# Binder design review: a putative restriction endonuclease domain-containing protein

The target was a putative restriction endonuclease domain-containing protein from Nocardioidaceae.

Target sequence: MEPMTTPTLGPGHTRDDYYALPADGLRYELLEGEISVVPSPSFDHQRMSGELHFALRSVCPDGLVVVAAPFDVELELTSVVQPDLIVVGRHVPEQRGLKAPPLLAVEILSPSRRGRDQVRKKRLYERAGVPSYWILDPEVPSLTAWELRDGRYEVVALVSGDEEWMASAPFDVRIVPAELYA

Starting binder sequence: MSKEERNDLRDDEDDKPVFRLLAEKMIRKNKANNKEVYGAVMRFLEHPREFSADEVMDLLKSTIRVLIQ

This is the structural model for those sequences.
């Protein structure tokens, strides 16, 4: 059996182990006790991230802020993630690792992103009680949006290309995927 | 492809609503005549455990690309 090329650590790690990782030039996440390497983003990933950040910030209410990766979000003792963008209340007492669920978590896909990692991450956000979760694919381009209802995510939008979506959570914002990669 | 590769921690009930929405969009936009992609969507809805997480992600991308053409 071929060994994995990145740290392949079984279950049992906590956020203390995560925060003790060396500064080796790689970015990591902790997913249910397993340390995982975050794939390097593509140019289009970064363009979409920047455009979406601007779109959200432009209409963000005074009580909320938009924060971009890297920034640790502690979903549970054994899970620490770095969403591409989050929306949180303006008052955040922690300068290292957000301890409460954000109002929105955004993941923007990279070409090397594994499908299993997306499934696992969605469940972690759901379990942690994150009210809104968006997945964007810069290659299409597309956005799929989920909202937490009775403890379960329900898809509330799937838009692509020039389609317009008037999001209402976490606040009113107009989203057109094709405008986010221009 | 092994069964484990096809069922990588996916919960079938998580993905079906997305693909039902996609199938409805394909019908509304008169794209359900794309038998290759629409057929794959219907096969996923009937036999989701035959698809790995990577295959589901690829099908999602393919389906959305058809919708925006």
């Amino acid at each position: 059996m071929e060994p994995m090329t990145t740290p392949t650590l079984g279950p049992g790690h906590t956020r203390d182990d995560y925060y003790a990782l060396p500064a080796d030039g790689l970015r990591y996440e902790l997913l249910e006790g397993e340390i995982s390497v975050v794939p390097s983003p593509s140019f289009d990933h970064q363009r979409m991230s920047g455009e979406l950040h601007f779109a959200l910030r432009s209409v963000c209410p005074d009580g909320l802020v938009v924060v971009a990766a890297p920034f640790d979000v502690e979903l549970e003792l054994t899970s620490v993630v770095q969403p591409d963008l989050i929306v949180v209340g303006r008052h955040v007492p922690e300068q290292r690792g957000l301890k409460a669920p954000p109002l929105l978590a955004v993941e923007i896909l990279s070409p090397s992103r594994r499908g299993r990692d997306q499934v696992r991450k969605k469940r972690l956000y759901e379990r942690a009680g994150v009210p809104s979760y968006w997945i964007l694919d810069p290659e299409v381009p597309s956005l799929t949006a989920w909202e937490l209802r009775d403890g379960r995510y329900e898809v509330v939008a799937l838009v692509s290309g020039d389609e317009e979506w008037m999001a209402s959570a976490p606040f009113d914002v107009r989203i057109v995927p094709a405008e986010l990669y221009a | 492809m092994s069964k484990e590769e096809r069922n990588d921690l996916r919960d079938d009930e998580d993905d079906k609503p997305v693909f039902r929405l996609l199938a409805e969009k394909m019908i509304r936009k008169n794209k359900a005549n794309n038998k290759e992609v629409y057929g794959a969507v219907m096969r996923f809805l009937e036999h989701p455990r035959e698809f790995s997480a990577d295959e589901v992600m690829d099908l999602l991308k393919s389906t959305i690309r058809v919708l925006i053409q």

All structures and binding effects described here were predicted by computation, and none was measured in an experiment.

## Binder helix 3 near target L158 and G115

The first candidate made the replacement L60M in binder helix 3, where leucine only grazed target L158. Computed binding went up sharply. The methionine found no lasting partner, although binder K25 gained packing against L158 and binder R10 lost its contact with target V119. These shifts did not readily explain so large a gain. The candidate became the parent sequence, the design on which further replacements were made and against which they were judged.

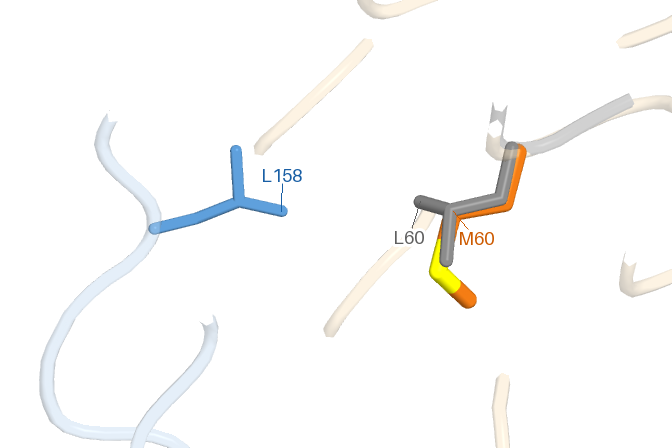
L60M beside target L158, with the old side chain in gray, the new one in orange and target residues in blue. Throughout, dashed lines are the polar contacts of just the one model drawn; the description keeps to bonds found in a majority of the models.

D54Y replaced a helix 3 aspartate that hydrogen-bonded to the backbone of target G115. The calculation strongly disfavored it. Tyrosine made no stable contact, and neighboring binder A53 lost its packing against G115. A short carboxylate probably suited this exposed backbone in a way that a bulky ring could not.

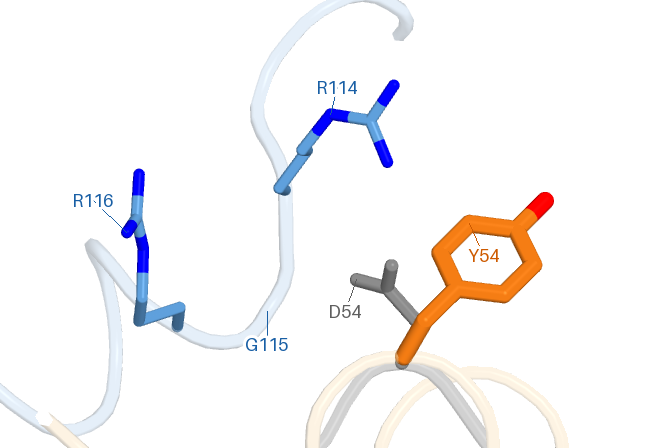
D54Y with target R114, G115 and R116.

One turn along, M57Y changed a methionine that rested against target R113 and G115. The modelled interaction was essentially unchanged, and the parent sequence kept methionine. The tyrosine lay against target L109, G115 and Q118, while binder A53 gained contact with target R116. There appeared to be room for a ring, but no net benefit from one.

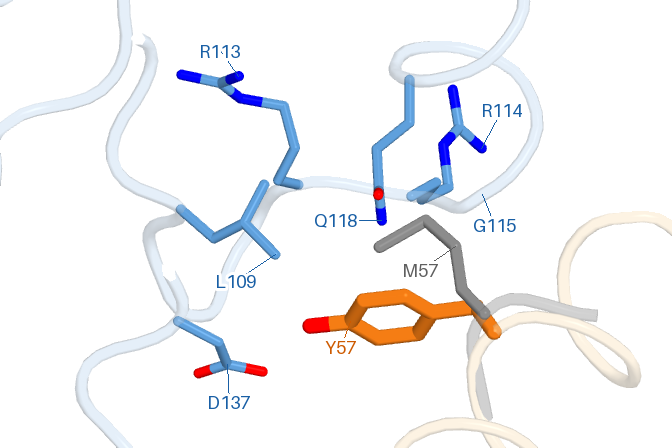
M57Y among target L109, R113, G115 and Q118.

M57E put glutamate in place of the same methionine beside target R113 and G115. This candidate was expected to be a much weaker binder, and no reliable bound arrangement emerged. Since methionine and tyrosine both served, the site probably called for a large, uncharged side chain, and partly burying a carboxylate may have been costly.

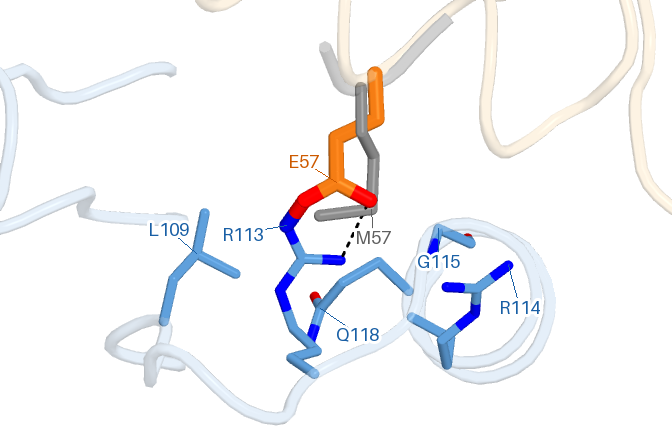
M57E with target L109, R113, G115 and Q118.

## The target's strands and acidic loops

In binder helix 1, L21K replaced a leucine that made only light contact with target V155. Computed binding fell steeply, and the binder could not be placed with confidence. The old contact alone did not account for this. Lysine may have brought charge too near a hydrophobic surface, or disturbed the binder's own packing.

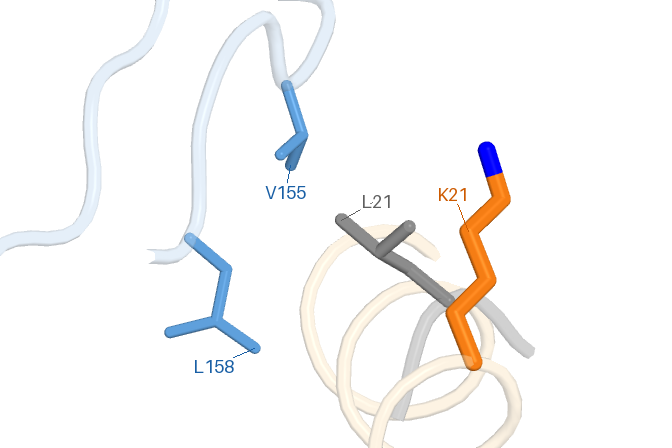
L21K near target V155 and L158.

R65G exchanged a helix 3 arginine, salt-bridged to target E139, for glycine. The modelled interaction got weaker. Position 65 no longer engaged the target, and renewed packing of binder R10 against target V119 did not compensate. Losing a positive charge beside an acidic loop was a likely cause, perhaps along with glycine's tendency to loosen helices.

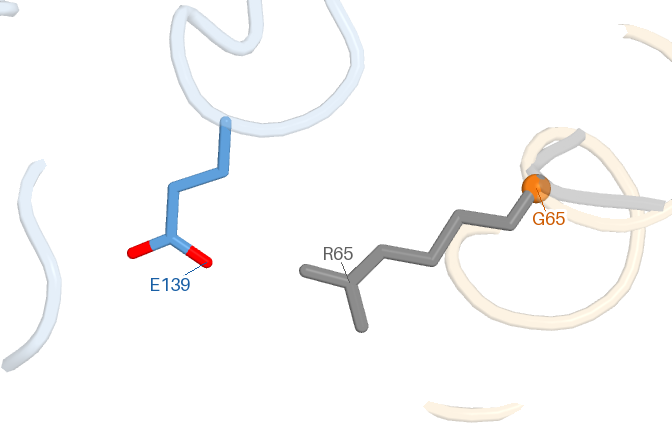
R65G opposite target E139.

Near the end of helix 3, I68Y replaced an isoleucine that sat against target V140 and S160. The calculation disfavored the change. Tyrosine kept the S160 contact and both touched and hydrogen-bonded to target E163, but it left V140. Binder K29 also lost its salt bridge to E163, and binder K25 its packing against target L158. The new hydrogen bond seemed to be worth less than the contacts given up.

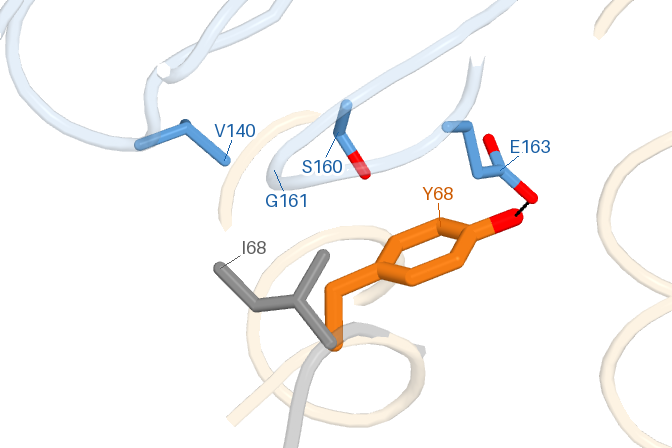
I68Y with target V140, S160, G161 and E163.

## The target helix from G115 to K122

D14E/D54H altered two binder aspartates: D14 in helix 1, which brushed target K122, and D54, the hydrogen-bond partner of the target G115 backbone. Computed binding dropped a long way. Binder E14 formed salt bridges with target K122 and R152, though it also approached the like charge of target E126. Binder H54 held no contact, and A53 again came away from G115. The resemblance to D54Y pointed to position 54, but neither replacement was tested alone.

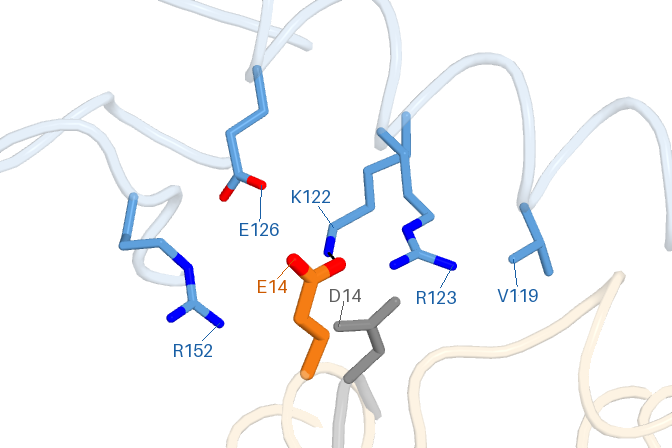
D14E with target K122, R123, E126 and R152.

## Around target V140 and L158, and the binder's outer face

I64F changed a helix 3 isoleucine nestled among target V140, S142 and L158. The calculation strongly favored it, and it joined L60M in the parent sequence. Phenylalanine kept those partners and also reached target S160. Binder V18 and L21 gained packing against L158, while binder K25 lost it. The broader ring probably filled this largely uncharged surface more completely and may have helped helix 1 settle alongside.

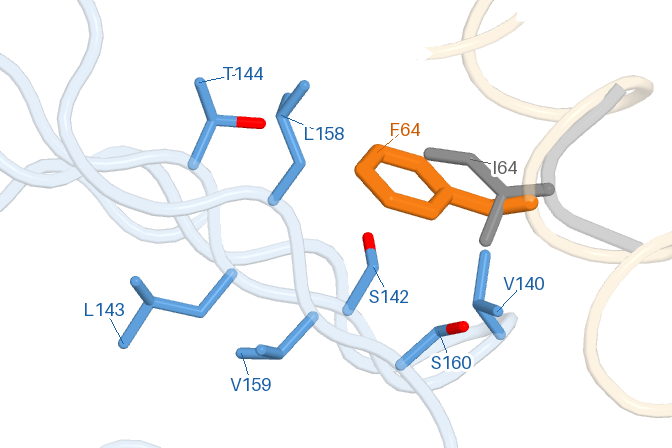
I64F among target V140, S142, L158 and S160.

K25N/F64I put isoleucine back where phenylalanine touched target V140, S142, L158 and S160. It also replaced binder K25, which hydrogen-bonded to the L158 backbone and formed a salt bridge with target E163. The modelled interaction became far weaker, with no dependable bound structure. The preceding comparison suggested that losing the ring contributed. Asparagine, short and neutral, could not have kept the salt bridge, but its share of the loss was unknown.

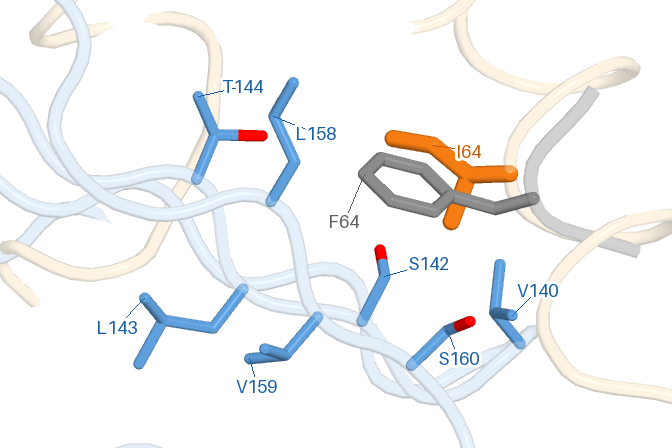
F64I laid onto the parent sequence's pose, with target V140, S142, L158 and S160.

E55D shortened a helix 3 glutamate that had no regular partner on the target. Computed binding stayed level, and the replacement was not kept. Aspartate made no lasting contact either, as might be expected of a charge-preserving change outside the interface.

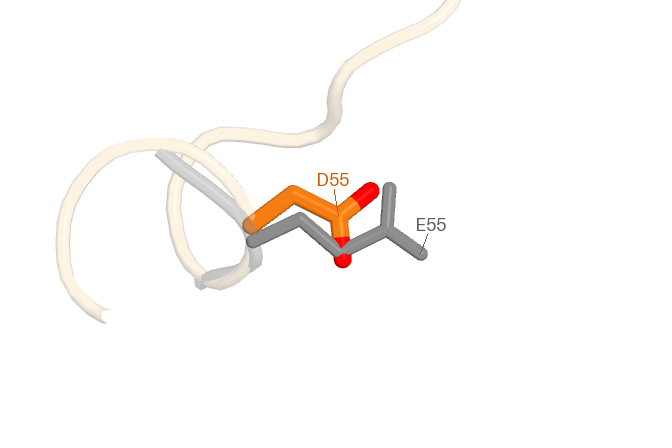
E55D, with no target residue near enough to be drawn.

R65K revisited the binder arginine that paired with target E139 and now also leaned on target V140. The calculation showed no real preference, so arginine stayed. Lysine only skimmed both residues. Taken with R65G, this suggested that a long, positive, helix-compatible side chain was enough, even without a persistent salt bridge.

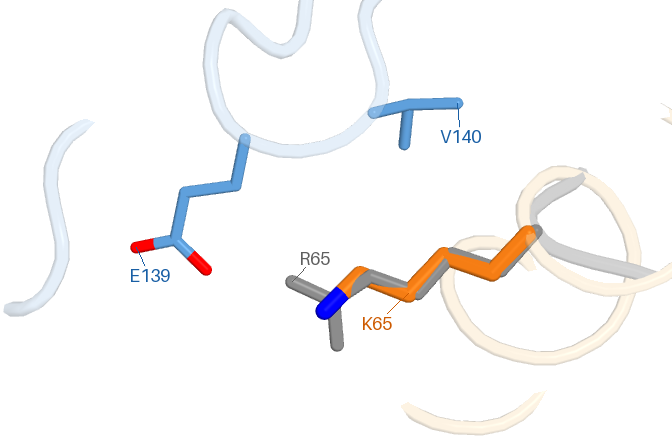
R65K beside target E139 and V140.

K25I/K61M made two binder lysines hydrophobic. K25 had engaged the target's L158 backbone and E163, while K61 had formed salt bridges with target D137 and E139. The candidate was expected to bind far more weakly, and its position on the target was uncertain. Removing charge partners from both acidic patches was the likely reason, although the two effects could not be separated.

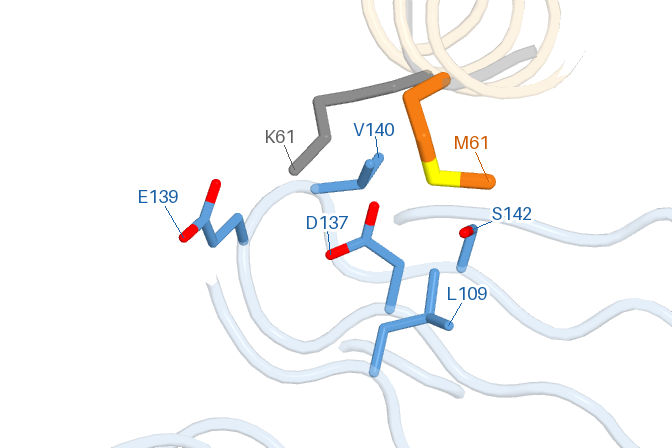
K61M overlaid on the parent sequence's pose, near target D137, E139 and V140.

L22V/L67N replaced two binder leucines: L22 in helix 1, which pressed against target L158, and L67 in helix 3, which just reached target S160. The pair was heavily disfavored by the calculation and gave no trustworthy complex. Valine may have been too short to cover L158, and polar asparagine may have unsettled the binder's helical packing. Either or both could have been responsible.

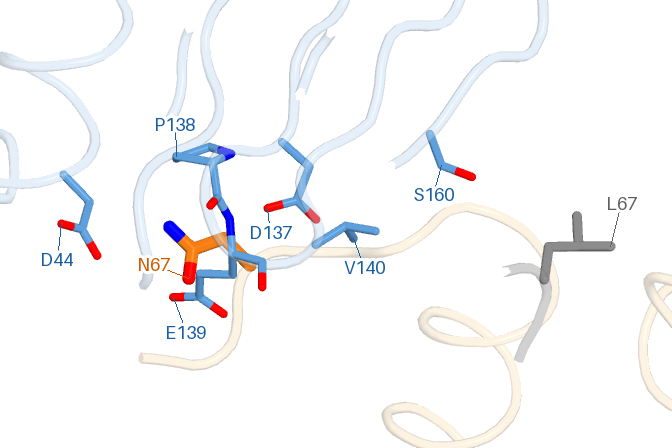
L67N superimposed on the parent sequence's pose, with target E139, V140 and S160.

## Binder helix 1 near target W146

V18I enlarged a binder valine in contact with target W146, V155 and L158. The modelled interaction was about as strong as before, and valine was retained. Isoleucine touched the same residues, while binder D14 lost a salt bridge to target R152. This hydrophobic patch seemed to accept either branched side chain.

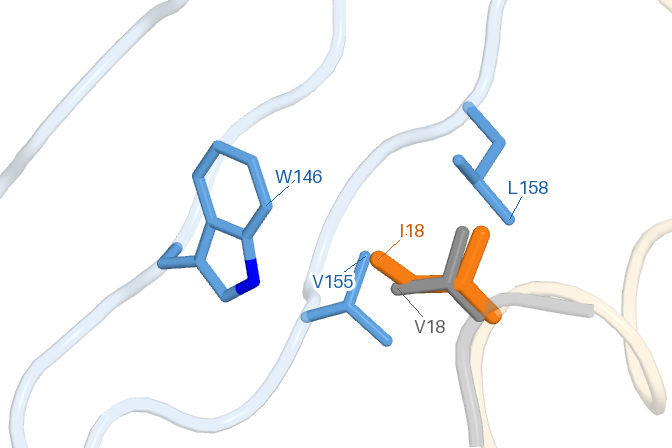
V18I against target W146, V155 and L158.

D12I/D15F replaced two helix 1 aspartates, neither of which had a stable target contact. Computed binding went up, and both replacements entered the parent sequence. Binder F15 packed against target V119, K122 and W146, whereas binder I12 stayed clear of the target. Binder D8 gained packing and a salt bridge with target R116, and binder D11 reached target R120. Meanwhile, binder D14 lost its bridge to target R152, and binder V18 drew away from target V155 and L158. Burial of the new ring was a plausible source of the gain, but no candidate isolated it.

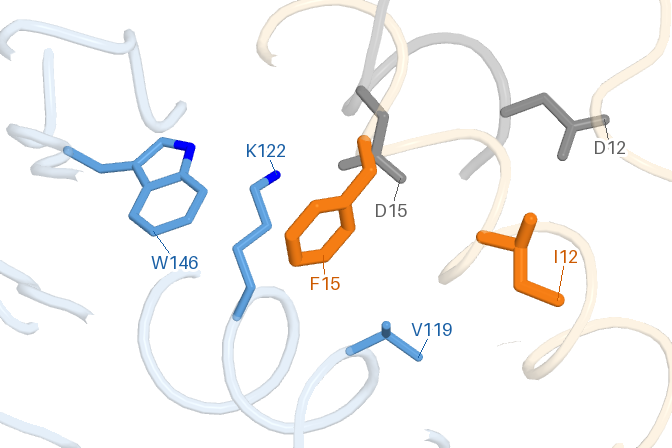
D15F and D12I, with target V119, K122 and W146.

## The whole interface

The best design overall carried D12I/D15F/L60M/I64F. It was expected to be a much stronger binder than the starting sequence, and its interface was predicted with confidence.

Final binder sequence: MSKEERNDLRDIEDFKPVFRLLAEKMIRKNKANNKEVYGAVMRFLEHPREFSADEVMDLMKSTFRVLIQ

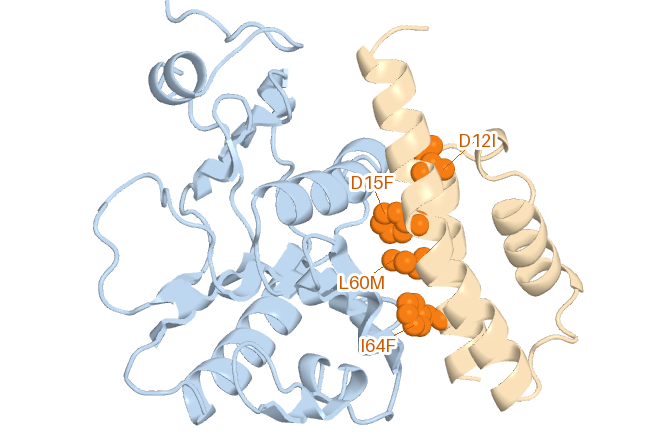
The final complex, with the target in pale blue, the binder in pale orange and side chains that differ from the start as orange spheres.

The predictions favored hydrophobic coverage of the target's strands. Binder position 64 did best with phenylalanine over target S142, L158 and S160, supported by binder L21 and L22 on L158 and by valine or isoleucine at 18 on target W146. Binder F15, favored together with I12, extended this surface toward target V119. Binder position 57 accepted a large neutral residue, and methionine was preferred at 60 for reasons the contacts left unclear.

Around that center, the favored designs kept polar anchors: binder D54 on the target G115 backbone, binder K61 at target D137 and E139, binder K25 and K29 at target E163, and arginine or lysine at binder position 65. The calculations argued against lysine at 21, glutamate at 57, tyrosine at 54 or 68, and glycine at 65. They also disfavored removing K25 and K61 together, or L22 and L67 together.